Client: My target is FAD synthase (ribL) from Halorubrum lacusprofundi: MTRVVAQGTFDLLHPGHVHYLEDAATYGDELHAIVARRTNVTHKPAPILCAEQRRDMVAALTAVDEAHLGHPEDVFVPIQRLDPDVIVLGFDQHHDEADIAAALAERGIDCRVERASGRDPRYEDELLSSGDIVDRILKQRGSDCDGAREGQR

The starting antibody Fv is: VH: EVQLVQSGAEVKKPGESLKISCKGSGYSFTTYWIGWVRQMPGKGLEWMGFIFPADSHTRYSPSFQGQVTISADKSISTAYLQWSSLKASDTAMYYCAKPWRFQSRDPFDYWGQGTLVTVSS VL: DIVMTQSPDSLAVSLGERATINCKSSKSILFSDKNKNYLAWYQQKPGQPPKLLIYWASTLESGVPDRFSGSGSGTDFTLTISSLQAEDVAVYYCQQYYRLPHTFGQGTKVEIK

How does it sit on the target?

Consultant: All structures and binding effects here are computed predictions, not laboratory measurements. Numbering is sequential along each chain, and antibody residues are marked VH or VL.

VH Trp33, Phe52, Asp55 and His57 surround target Arg81, with VH Asp55 forming a salt bridge. In CDR-H3, VH Gln103 hydrogen-bonds to target Asp83, while VH Arg105 pairs with target Asp83 and Asp85 but lies near the like-charged target Arg3. VL Phe31, Asp33 and Tyr98 meet the target's N-terminus.

Client: What does VL Y98T do?

Consultant: Predicted binding is essentially unchanged, so the start remains the reference, our best design so far. The CDR-L3 tyrosine rests against target Met1 and hydrogen-bonds to its backbone. The shorter threonine makes no lasting contact, which suggests those interactions are dispensable here.

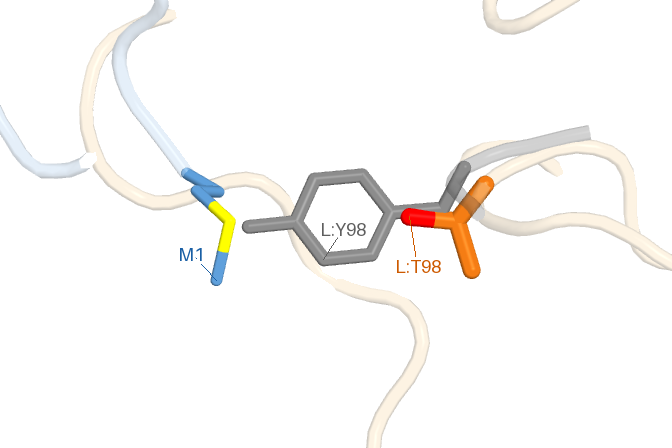
VL Y98T beside target Met1, with the old side chain gray, the new one orange and the target blue. Here and below, any dashes link polar atoms that lie close in one sampled model; some don't hold up in repeat predictions, and the text doesn't count them.

Client: What about VH Q103R+S104Q?

Consultant: Predicted affinity decreases sharply. In the reference, VH Gln103 bonds to target Asp83, and VH Ser104 grazes target Arg3, Arg81 and Asp83. Extra bulk and positive charge near two arginines may be unwelcome, but the variant cannot be placed reliably, and neither edit can be blamed alone.

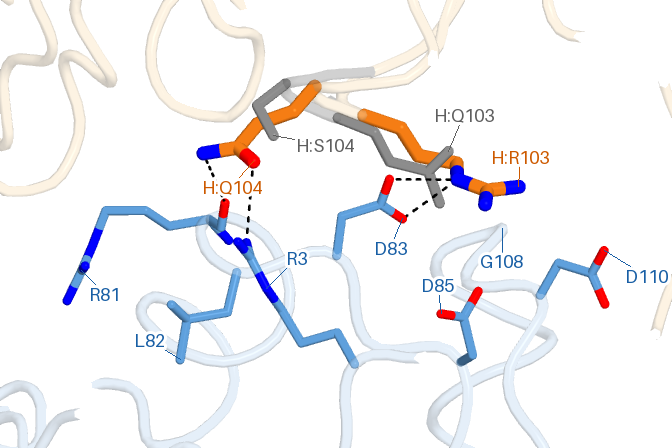
VH Q103R+S104Q with target residues including Arg3, Arg81 and Asp83.

Client: And VH Q103T + VL F31H?

Consultant: This variant is predicted to bind more weakly, and the reference stands. It replaces both the glutamine bonded to target Asp83 and the CDR-L1 phenyl ring covering target Met1, Thr2 and Asp85. Its modelled position is too uncertain to show what the replacements do.

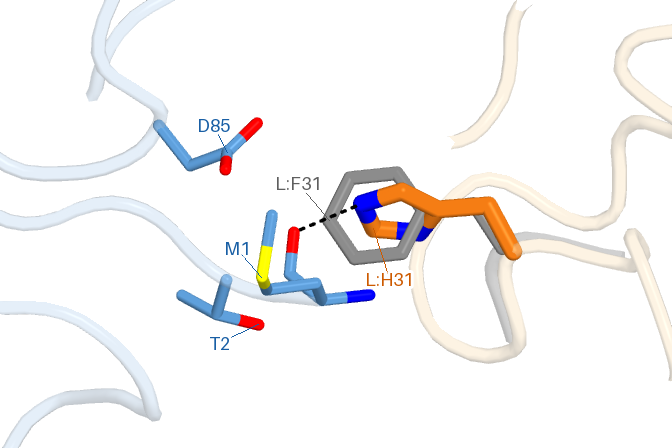
VL F31H with target Met1, Thr2 and Asp85.

Client: How does VH Q103G+D106Y fare?

Consultant: It is expected to enhance affinity and becomes the reference. Glycine gives up the hydrogen bond to target Asp83, but VH Tyr106 supplies one, where the aspartate had no steady contact. Removing a negative charge near target Asp83 may help, as may glycine's flexibility, though the two effects cannot be separated.

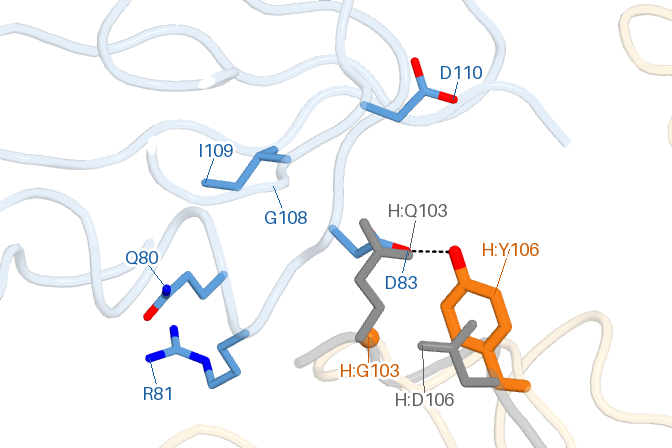
VH Q103G+D106Y with target residues including Gln80, Arg81 and Asp83.

Client: From there, what does VH S104W do?

Consultant: Predicted binding is reduced, so it is dropped. Serine only brushes target Arg3 and Arg81, whereas tryptophan lies against Arg3. Meanwhile VL Phe31 loses target Met1, and VL Asp33 loses its bond to target Thr2. The bulky ring may shift the neighbouring interface.

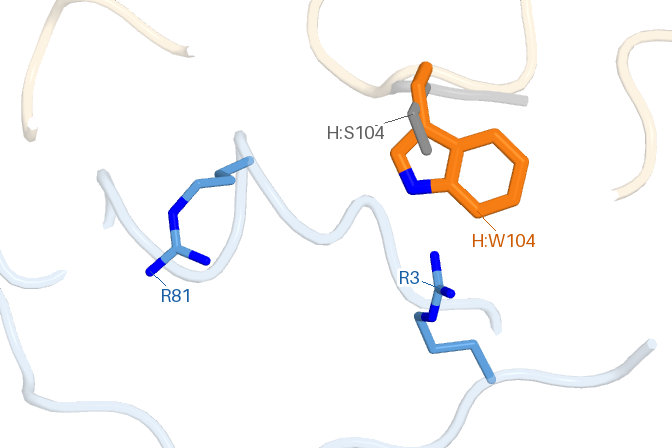
VH S104W with target Arg3 and Arg81.

Client: And VH Y106H?

Consultant: That is expected to reduce affinity, so tyrosine stays. Both rings hydrogen-bond to target Asp83, so that bond does not explain the difference. VH Arg105 loses its bond to the backbone of the same aspartate, which might contribute.

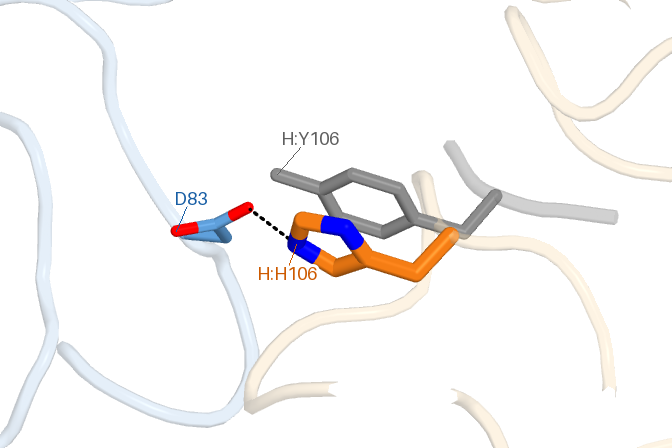
VH Y106H with target Asp83.

Client: What happens with VH S104D?

Consultant: Predicted affinity increases greatly, making this the reference. Serine's glancing contact gives way to a salt bridge with target Arg3. The carboxylate may also ease repulsion between that arginine and VH Arg105. Tryptophan reaches the same target residue without benefit, so complementary charge appears to matter more than contact alone.

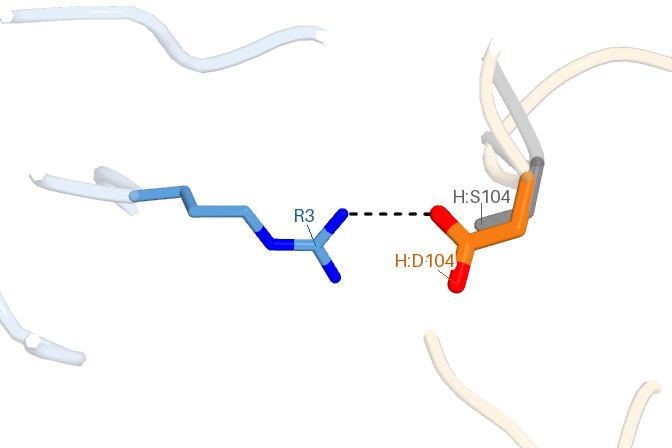
VH S104D with target Arg3.

Client: What about VH Y106H + VL F31Y?

Consultant: Predicted binding is about the same, and neither edit is kept. Histidine retains the bond to target Asp83 but loses tyrosine's packing, while VH Arg101 gains a salt bridge there. VL Tyr31 keeps phenylalanine's contacts and adds hydrogen bonds to target Thr2 and Asp85. These gains might offset a cost from histidine, although the reference has changed since that edit appeared alone.

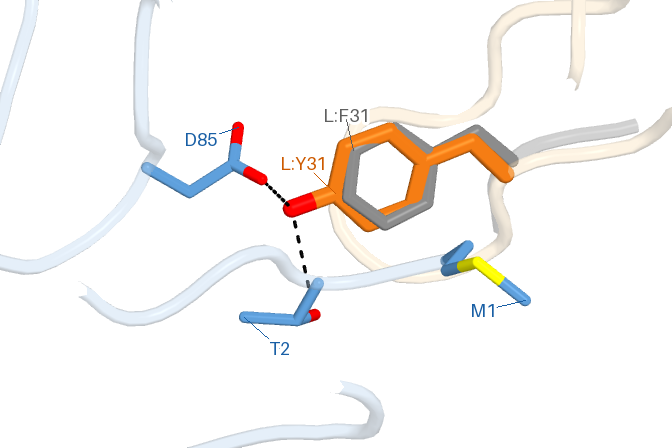
VL F31Y with target Met1, Thr2 and Asp85.

Client: And VH F102W + VL F31Y?

Consultant: Predicted affinity holds roughly level, leaving the reference in place. At VH 102, tryptophan still touches target Gln80 and Gly108 but trades Ile109 for Asp83. VL Tyr31 bonds to target Thr2 and loses its packing against Asp85. The contacts seem rearranged without net benefit.

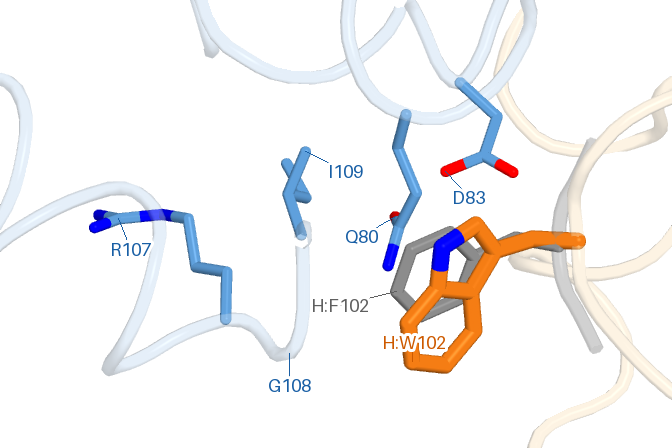
VH F102W with target Gln80, Asp83, Arg107, Gly108 and Ile109.

Client: How about VH F52Y + VL F31Y?

Consultant: It is predicted to bind about as tightly as the reference, which stays. In CDR-H2, VH Tyr52 keeps target Val77 and Arg81 but loses Gln80. VL Tyr31 again bonds to target Thr2. Together, the added hydroxyls bring no evident advantage.

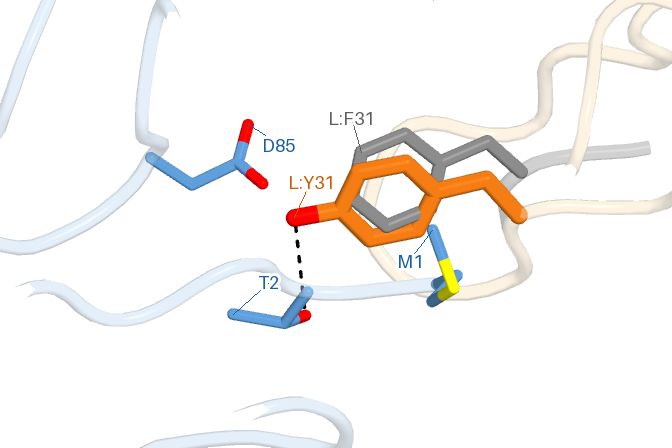
VL F31Y beside target Met1, Thr2 and Asp85.

Client: What does VH H57D + VL F31W give?

Consultant: Predicted binding is improved, and both edits enter the reference. VH Asp57 lies against target Arg81 as histidine does, and adds a salt bridge. VL Trp31 covers the same residues as phenylalanine and hydrogen-bonds to target Thr2. Elsewhere, VH Arg101 gains a salt bridge to target Asp83, while VL Lys34 loses one to target Asp85. The tyrosine variants also bond to target Thr2 without net gain, hinting that the new charge matters, but neither edit is isolated.

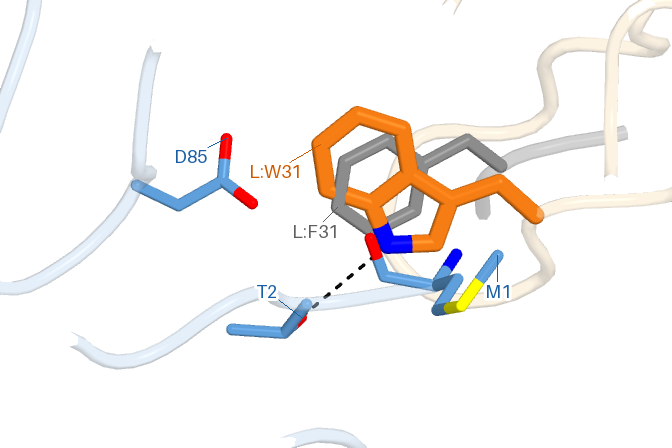
VL F31W with target Met1, Thr2 and Asp85.

Client: And VL D33T?

Consultant: Predicted binding is practically unchanged, so aspartate remains. In this reference it only skims target Thr2, whereas threonine forms a hydrogen bond. Such a bond may do little more than replace one with water.

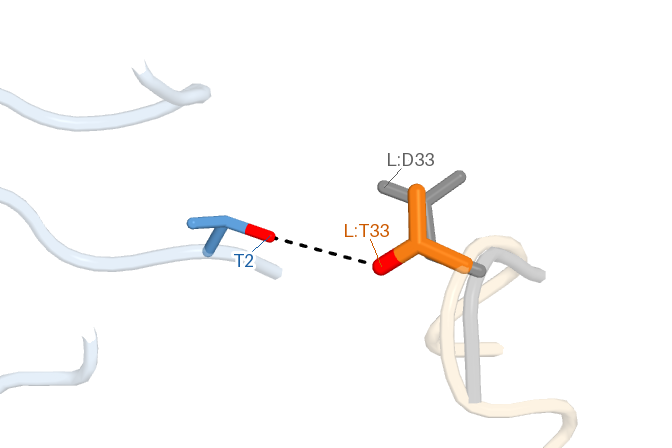
VL D33T with target Thr2.

Client: What about VH A54I?

Consultant: Predicted affinity decreases slightly, and alanine is retained. Both side chains contact target Val77. With isoleucine, target Gln80 loses its packing with VH Phe52 and its backbone bond to VH Gly103, while contacts form at the target's N-terminus. The branched side chain may nudge the fit.

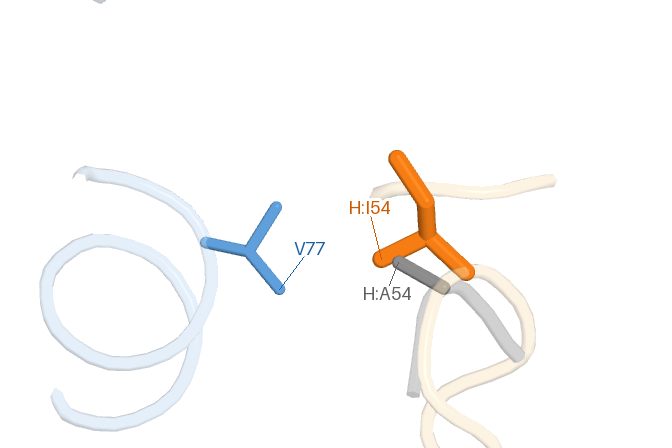
VH A54I with target Val77.

Client: And VH T31N?

Consultant: No appreciable change in affinity is expected, so the reference stands. In CDR-H1, asparagine settles against target Gln80, which threonine hardly reaches. VH Phe52 and Gly103 lose their contacts with that glutamine, so gain and loss may cancel.

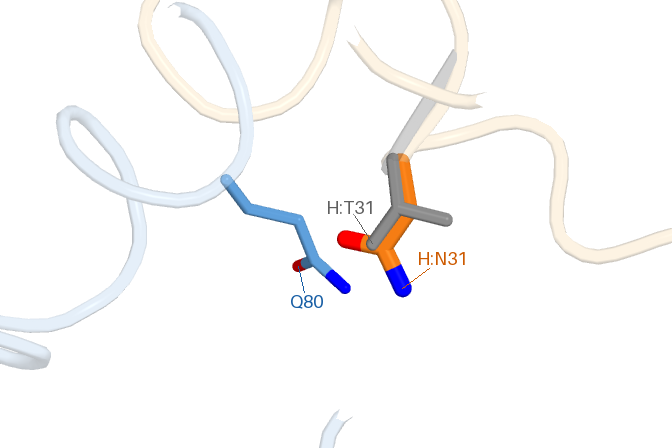
VH T31N with target Gln80.

Client: Which design ranks highest overall?

Consultant: The one carrying VH H57D+Q103G+S104D+D106Y and VL F31W, which is predicted to bind far more tightly than the start: VH: EVQLVQSGAEVKKPGESLKISCKGSGYSFTTYWIGWVRQMPGKGLEWMGFIFPADSDTRYSPSFQGQVTISADKSISTAYLQWSSLKASDTAMYYCAKPWRFGDRYPFDYWGQGTLVTVSS VL: DIVMTQSPDSLAVSLGERATINCKSSKSILWSDKNKNYLAWYQQKPGQPPKLLIYWASTLESGVPDRFSGSGSGTDFTLTISSLQAEDVAVYYCQQYYRLPHTFGQGTKVEIK

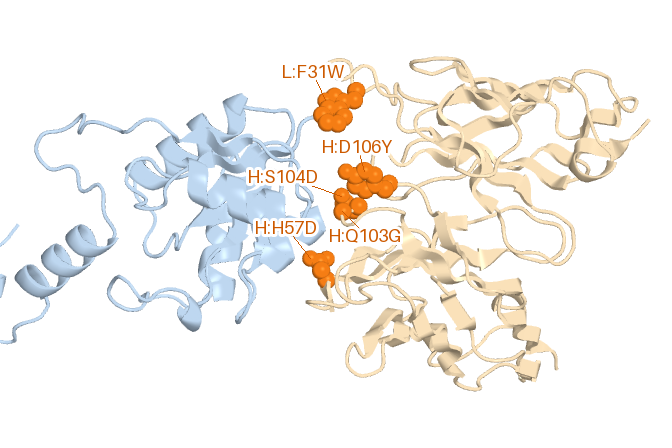
The whole complex, with the target pale blue, the binder pale orange and side chains that differ from the start as orange spheres.

Client: What does this target want from a binder?

Consultant: The predictions favor matching its charges locally. The clearest case is aspartate at VH 104, facing target Arg3. Target Arg81 takes aspartates at VH 55 and 57, with aromatic packing from VH Trp33 and Phe52. The acidic target Asp83 and Asp85 take VH Arg101 and Arg105, respectively.

They also favor glycine at VH 103, bonding to the target Gln80 backbone, together with tyrosine at VH 106 against target Asp83. An aromatic ring at VH 102 lies against target Gly108, and tryptophan at VL 31, supported only jointly with VH Asp57, covers the target's N-terminus. Small alanine suffices at VH 54.

They disfavor tryptophan at VH 104, histidine alone at VH 106 and, mildly, isoleucine at VH 54, as well as the pairs VH Q103R+S104Q and VH Q103T + VL F31H. An extra hydrogen bond or packing contact does not by itself mean higher predicted affinity.